# Side-chain swaps in a minibinder against a ModE family protein

The target is a putative bacterial transcriptional regulator of the ModE family, or possibly one domain of it.

Target sequence: MRAVKSRVWIEEDGQVFLGYGRVELLKNIEKTQSISAAAKAMNMSYKKAWSLINSMNTLSDTPLVITNTGGKSGGGTVLTAYGKSMIAEFEKLNTACETFLDEKYEDLKEA

Starting binder: SPGRRRRRALNVEVYEKNNDLAMRGALAAAAFDKAREPGDEIRVTLRRKVPGEPDRIIQVDITAAGDVTVDISLHN

In silico complex, binder last:
């Protein structure tokens, strides 16, 4: 049984913008170029995946995910450069959290 | 930029009796301060959860200007 649980996220204007699940969705979109395929890879409904993408795009001045007019299914879904930079920023934050927990809570992990 | 509030948030739940929660909160905030972009806000929440006891909560905020506030509370 783990004695410590943690969760990291980034907020925009008091609302969740990025967290682990949202970043995982973005990475799957980058890999598959398809919202349907990304949702399937995560055992997530298509409707929920659209909702999360819309939320992230709406909370930002620049969209993270856009649809282009080419691709395998008559169009593709890609990350913008801003979307890619936001994944990197989240991962920097998550690494800082993991480093903190490894260094400062070491004595707690065996309880 | 002015008018946009971006916050880096960490929530940590500790399931043991550990009276060092305030110091750990301050250290967590300091670690996150190194990772933030200039102008971002930081909120670290440490919550001690022991069955049969109220939760003990320490929340550390660092504002965009770098001001630090600490709230300590019990939650029934």
């Amino acid at each position: 049984m783990r004695a410590v649980k943690s969760r990291v996220w980034i907020e925009e204007d008091g609302q969740v913008f990025l967290g682990y699940g949202r970043v995982e969705l973005l990475k799957n979109i980058e890999k598959t170029q398809s919202i349907s395929a990304a949702a399937k890879a995560m055992n997530m409904s298509y409707k929920k995946a659209w909702s999360l993408i819309n939320s992230m795009n709406t909370l930002s001045d620049t969209p993270l995910v856009i649809t282009n007019t080419g691709g395998k299914s008559g169009g593709g879904t890609v990350l913008t450069a801003y979307g890619k930079s936001m994944i990197a920023e989240f991962e920097k934050l998550n690494t800082a959290c993991e480093t903190f927990l490894d260094e400062k809570y070491e004595d707690l992990k065996e309880a | 930029s002015p008018g946009r509030r971006r916050r880096r948030a960490l929530n940590v739940e500790v399931y043991e009796k550990n009276n060092d929660l305030a110091m750990r909160g301050a250290l967590a905030a300091a670690a996150f301060d190194k990772a933030r972009e200039p102008g971002d806000e930081i909120r670290v929440t440490l919550r001690r959860k022991v069955p049969g006891e109220p939760d003990r909560i320490i929340q550390v905020d660092i504002t965009a200007a770098g001001d630090v506030t600490v709230d300590i509370s019990l939650h029934n």

All structures and binding effects here are computed, not measured in a lab.

## 1. R5Y

Binder Arg5 sits in a loop and hydrogen-bonds through its backbone to target Asp13. With tyrosine there, the mutant underperforms the starting design in silico, so arginine stays. Tyrosine cannot be placed reliably in the model, which leaves the cause unclear.

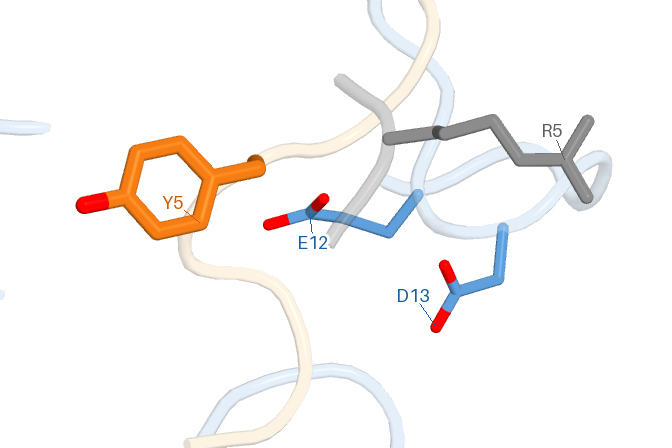
R5Y laid onto the earlier pose, with the old side chain gray, the new one orange, and target Glu12 and Asp13 blue. The close-ups each come from a single predicted structure, whose polar contacts are dashed; the description keeps to bonds found in a majority of the models.

## 2. R8I

On the binder's first strand, Arg8 lies against target Glu89 and Leu93, forming a salt bridge with the glutamate. Predicted affinity increases with isoleucine, making this the best design so far. Ile8 gives up Glu89 but keeps Leu93, while binder Arg4 and Leu27 gain contact with target Asp13 and Phe100, respectively. A compact hydrophobic group probably suits this spot more than a long, charged one.

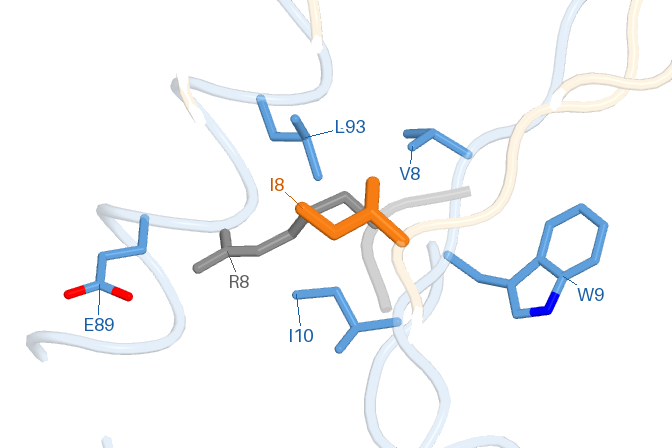
R8I with target Val8, Trp9, Ile10, Glu89 and Leu93.

## 3. E13N

Binder Glu13 pairs backbone to backbone with target Lys5. Asparagine leaves predicted affinity about the same and is not kept. The pairing survives, as expected of a bond that does not use the side chain.

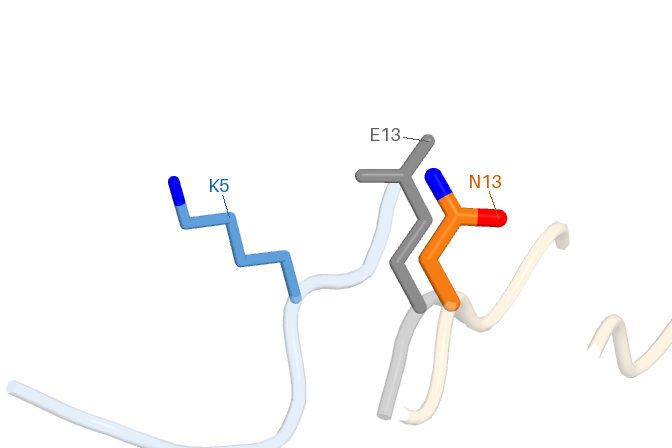
E13N beside target Lys5.

## 4. E37F

Glu37, in a binder loop, has no consistent target partner in the best design so far. Swapping in phenylalanine increases predicted affinity sharply, and the swap is carried forward. Phe37 rests on target Leu93, plausibly extending the hydrophobic patch around binder Ile8. Distant contacts shift too, with binder Leu21 reaching target Leu108 and Lys109, so the gain may not be purely local.

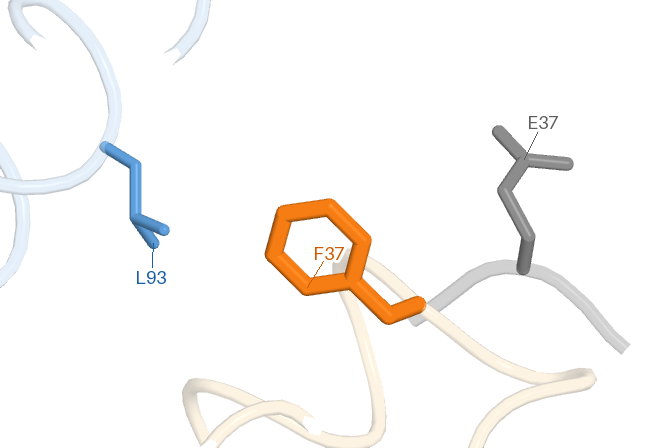
E37F near target Leu93, with the old binder laid onto the new pose.

## 5. I8F

Binder Ile8 now nestles against target Ile10 and Leu93. The phenylalanine mutant underperforms the best design so far in silico and is dropped. Its ring touches the same residues, so the contacts alone do not explain the loss. Isoleucine's smaller, branched shape may simply fit better.

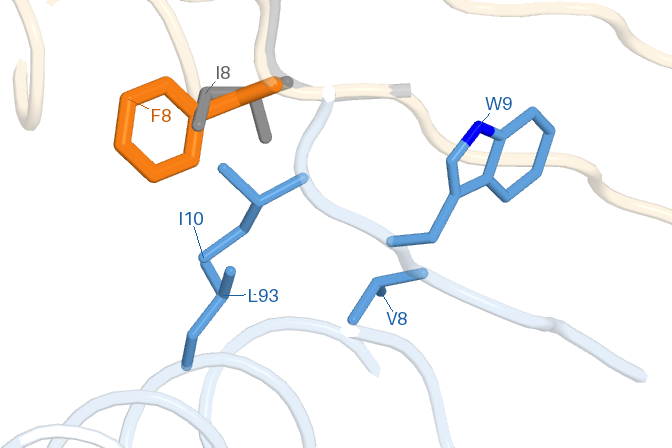
I8F among target Val8, Trp9, Ile10 and Leu93.

## 6. R7D

Arg7, on the binder's first strand, pairs with the backbone of target Glu11 and forms a salt bridge with its side chain. With aspartate, predicted affinity decreases steeply, so Arg7 stays. The backbone bond remains, but an acid now faces an acid, and packing is lost elsewhere, including binder Ile8 against target Ile10. Turning attraction into repulsion is the likely cause.

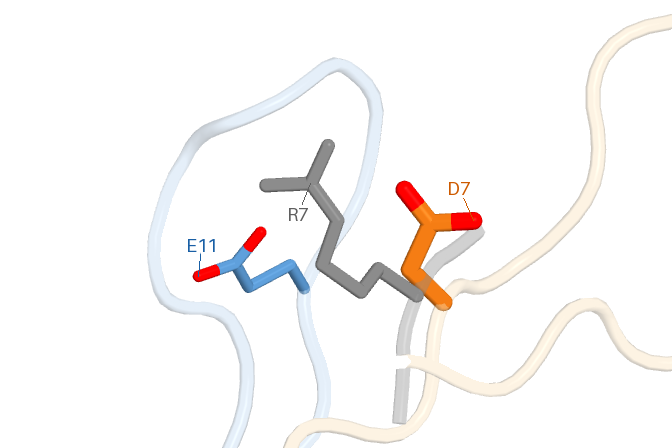
R7D opposite target Glu11.

## 7. R5G

This swap removes the side chain of binder Arg5, whose backbone bonds to target Asp13. The mutant underperforms in silico and is set aside. Gly5 keeps the backbone pairing but loses a further hydrogen bond to Asp13. Since tyrosine also falls short, arginine may help position this loop, perhaps through attraction to nearby target acids.

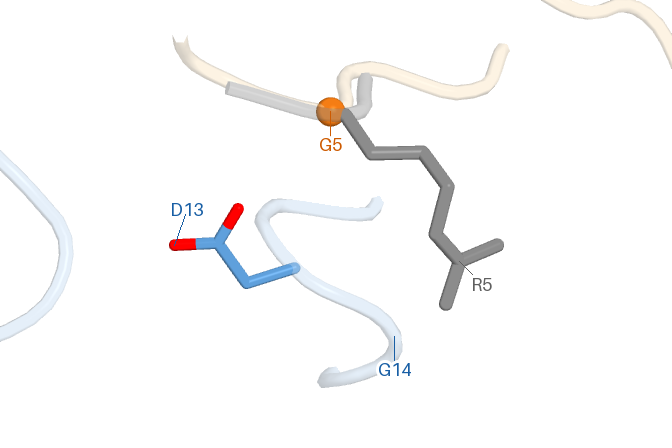
R5G with target Asp13 and Gly14.

## 8. G25L

Gly25, in the binder's first helix, only grazes target Leu108. The leucine mutant outperforms the best design so far in silico and takes its place. Leu25 settles against target Leu101, Lys104, Tyr105 and Leu108, although binder Tyr15 loses its backbone bond to target Ala3. Leucine probably fills empty space, and it also favors a helix more than glycine does.

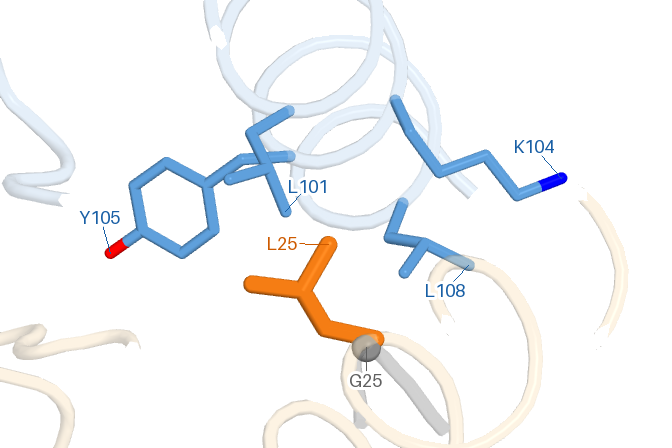
G25L with target Leu101, Lys104, Tyr105 and Leu108.

## 9. R24A

Next door on the binder helix, Arg24 leans on target Leu108. Trimming it to alanine makes little difference to predicted affinity, and arginine is retained. Ala24 still reaches Leu108, suggesting that the charged tip adds little.

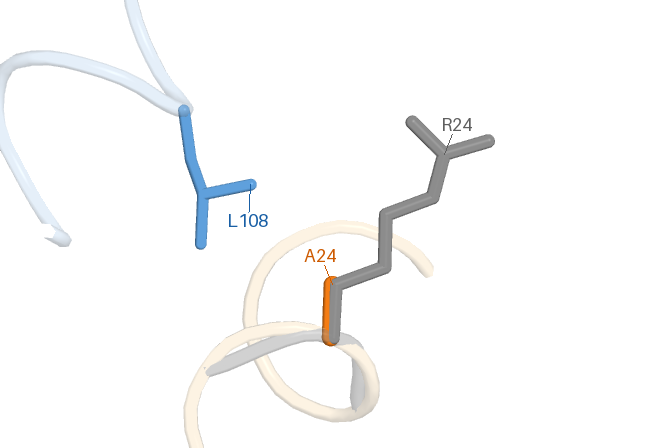
R24A beside target Leu108.

## 10. L21I

Leu21, on the same binder helix, contacts target Tyr105, Leu108 and Lys109. The isoleucine mutant performs about equally in silico, so leucine stays. Ile21 lets go of Lys109 but holds Tyr105 and Leu108, which may be the more useful partners.

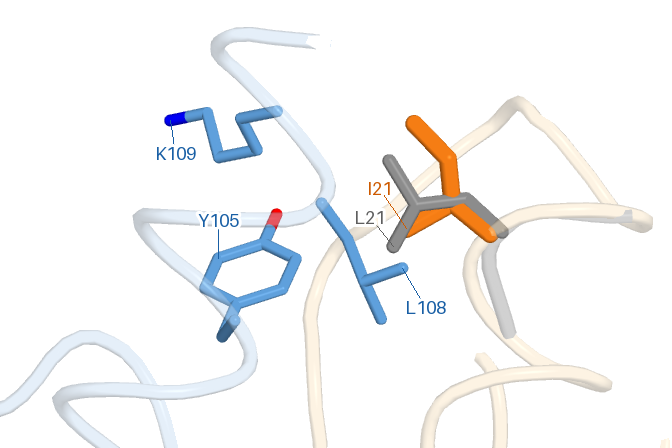
L21I with target Tyr105, Leu108 and Lys109.

## 11. S1K

At the binder's N-terminus, Ser1 just brushes target Asp61. Predicted affinity holds steady with lysine, which is not adopted. Lys1 finds no lasting partner, perhaps because the chain end is too mobile to hold a salt bridge.

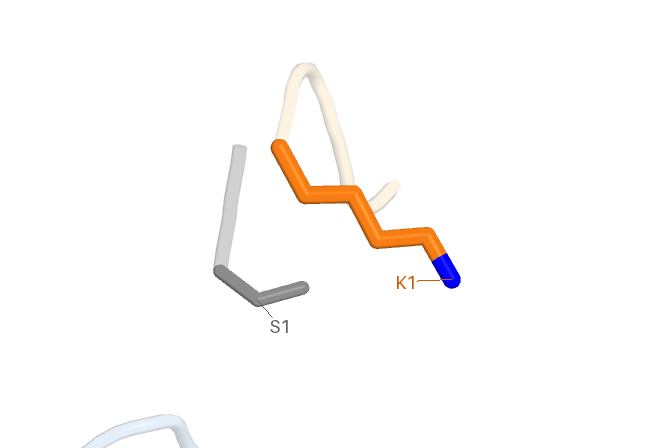
S1K with the old binder laid onto the new pose and no target residue near enough to draw.

## 12. L25M

Binder Leu25 sits among target Leu101, Lys104, Tyr105 and Leu108. The methionine mutant roughly matches the best design so far in silico, and leucine remains. Met25 keeps Tyr105 and trades the others for target Val4. The site seems to accept a sizeable hydrophobic side chain in more than one arrangement.

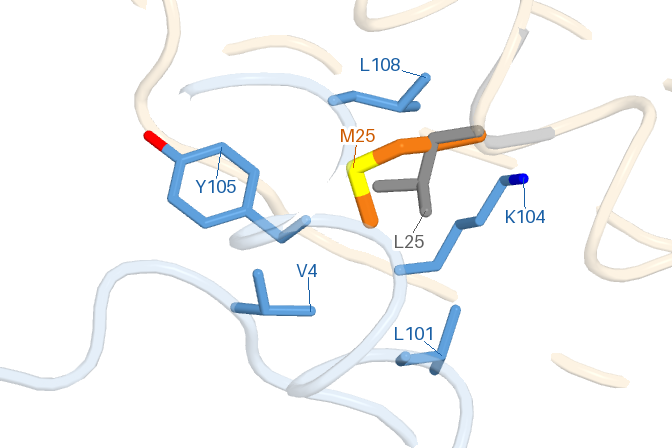
L25M with target Val4, Leu101, Lys104, Tyr105 and Leu108.

## 13. A29G

Ala29, on the binder helix, makes only glancing contact with target Phe100 and Leu101. Glycine hardly moves predicted affinity and is not carried forward. Its contact is just as faint, while binder Leu10 and Phe32 pick up target Leu101 and Cys97, respectively. The methyl group appears dispensable.

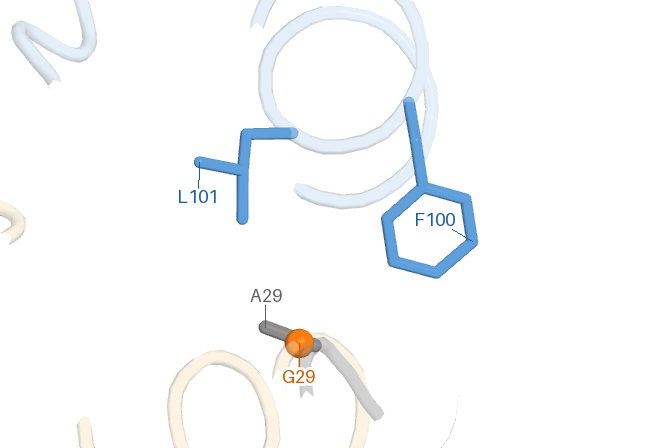
A29G near target Phe100 and Leu101.

## 14. A9V

Binder Ala9 touches target Trp9 and pairs with its backbone. With valine the mutant comes out about level in silico, so alanine stays. Val9 preserves those interactions and also reaches target Glu11, but nonpolar contact with a charged residue may be worth little.

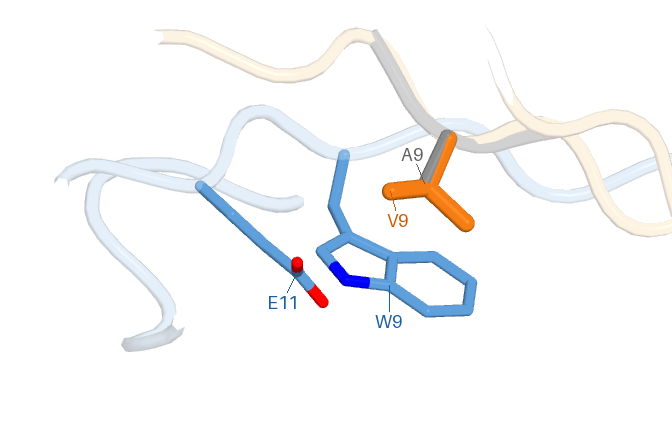
A9V with target Trp9 and Glu11.

## 15. S1N

Binder Ser1, at the fringe of target Asp61, becomes asparagine. Predicted affinity is essentially unchanged, and serine is retained. Asn1 does hydrogen-bond to Asp61, but such a bond at a chain end probably just replaces one with water.

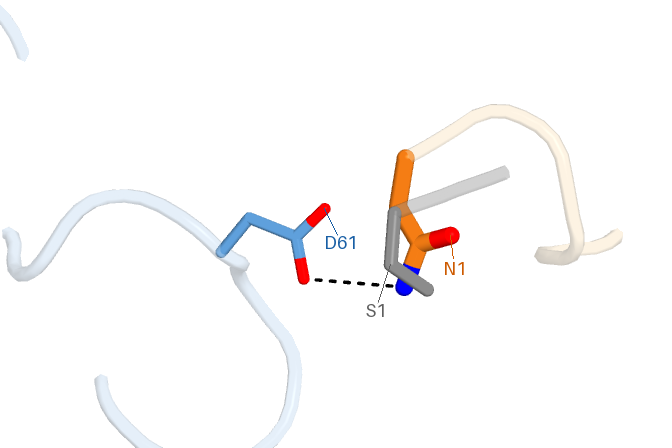
S1N beside target Asp61.

## 16. N11E

On the binder's first strand, Asn11 pairs with the backbone of target Arg7 and lies against target Trp9. The glutamate mutant is on par with the best design so far in silico and is not kept. Glu11 preserves these contacts and adds a salt bridge to target Arg7. The cost of stripping water from the charges may cancel their attraction.

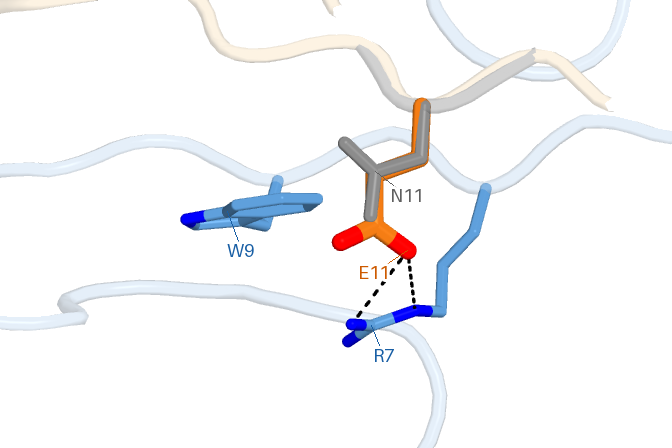
N11E with target Arg7 and Trp9.

## 17. L25K

Lysine replaces binder Leu25, which contacts target Leu101, Lys104, Tyr105 and Leu108. Predicted affinity decreases, so leucine stays. Lys25 still touches Tyr105 and Leu108, and its backbone hydrogen-bonds to Tyr105, but it loses Leu101 and Lys104. Binder Val14 and Tyr15 also lose their hold on Tyr105. Since the similarly flexible methionine is tolerated, charge in a largely hydrophobic site is the likely problem.

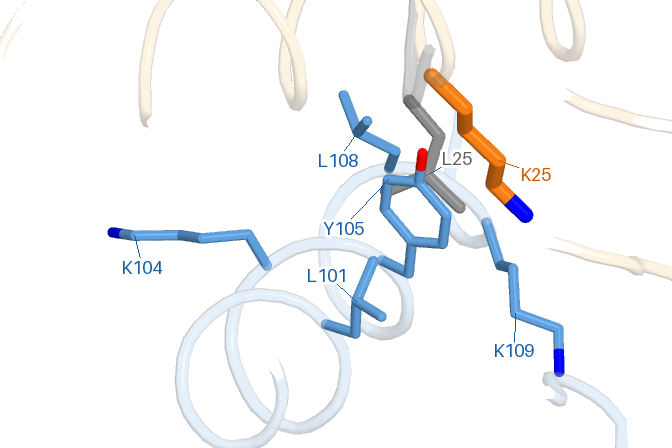
L25K with target Leu101, Lys104, Tyr105, Leu108 and Lys109.

## 18. R4H

Arg4, in the binder's opening loop, forms a salt bridge with target Asp13, touches target Leu59 and hydrogen-bonds to the target backbone at Thr58 and Leu59. Histidine leaves predicted affinity about where it was and is not adopted. His4 exchanges all of this for a hydrogen bond to target Glu12, suggesting that these polar contacts are replaceable.

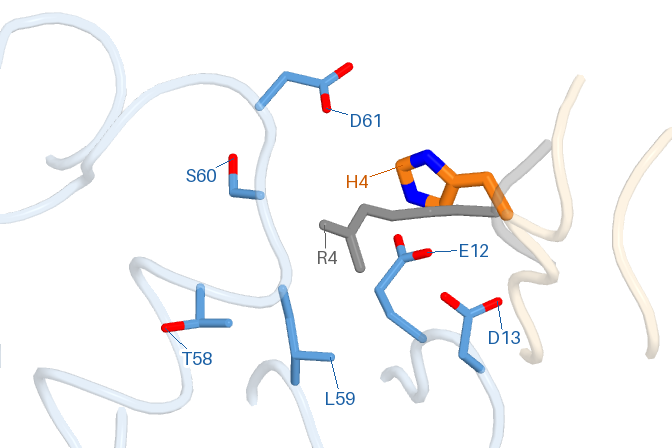
R4H with target Glu12, Asp13, Thr58, Leu59, Ser60 and Asp61.

## What the predictions favor

The best design overall carries R8I, G25L and E37F, and it far outperforms the start in silico.

Final binder: SPGRRRRIALNVEVYEKNNDLAMRLALAAAAFDKARFPGDEIRVTLRRKVPGEPDRIIQVDITAAGDVTVDISLHN

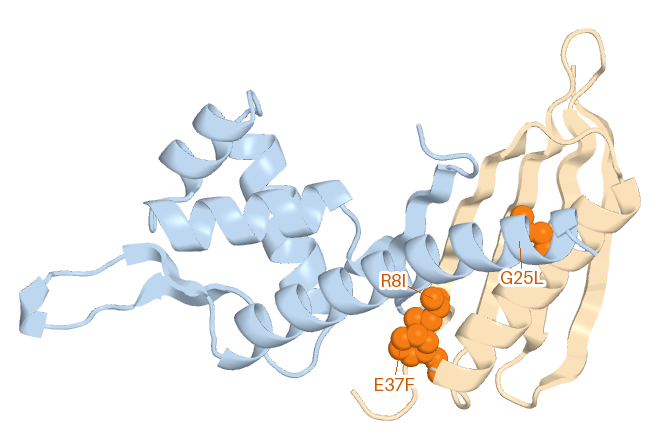
The final complex, with the target pale blue, the binder pale orange and the side chains that differ from the start as orange spheres.

The predictions favor a binder strand that pairs along the target's backbone from Lys5 to Asp13, supported by hydrophobic packing on the target's helical surface from Leu93 to Leu108. Around target Leu93, they prefer branched isoleucine at binder position 8 and aromatic phenylalanine at 37. Near target Tyr105, binder position 25 does best with a sizeable nonpolar side chain such as leucine or methionine. Arginine is favored at binder position 7, facing target Glu11, and at 5, beside target Asp13.

In the binder, the predictions argue most strongly against an acid at 7, and also against lysine or glycine at 25, arginine or phenylalanine at 8, and tyrosine or glycine at 5. Positions 1, 4, 9, 11, 13, 21, 24 and 29 tolerate the swaps tried, and an added hydrogen bond or salt bridge there brings no clear gain in predicted affinity.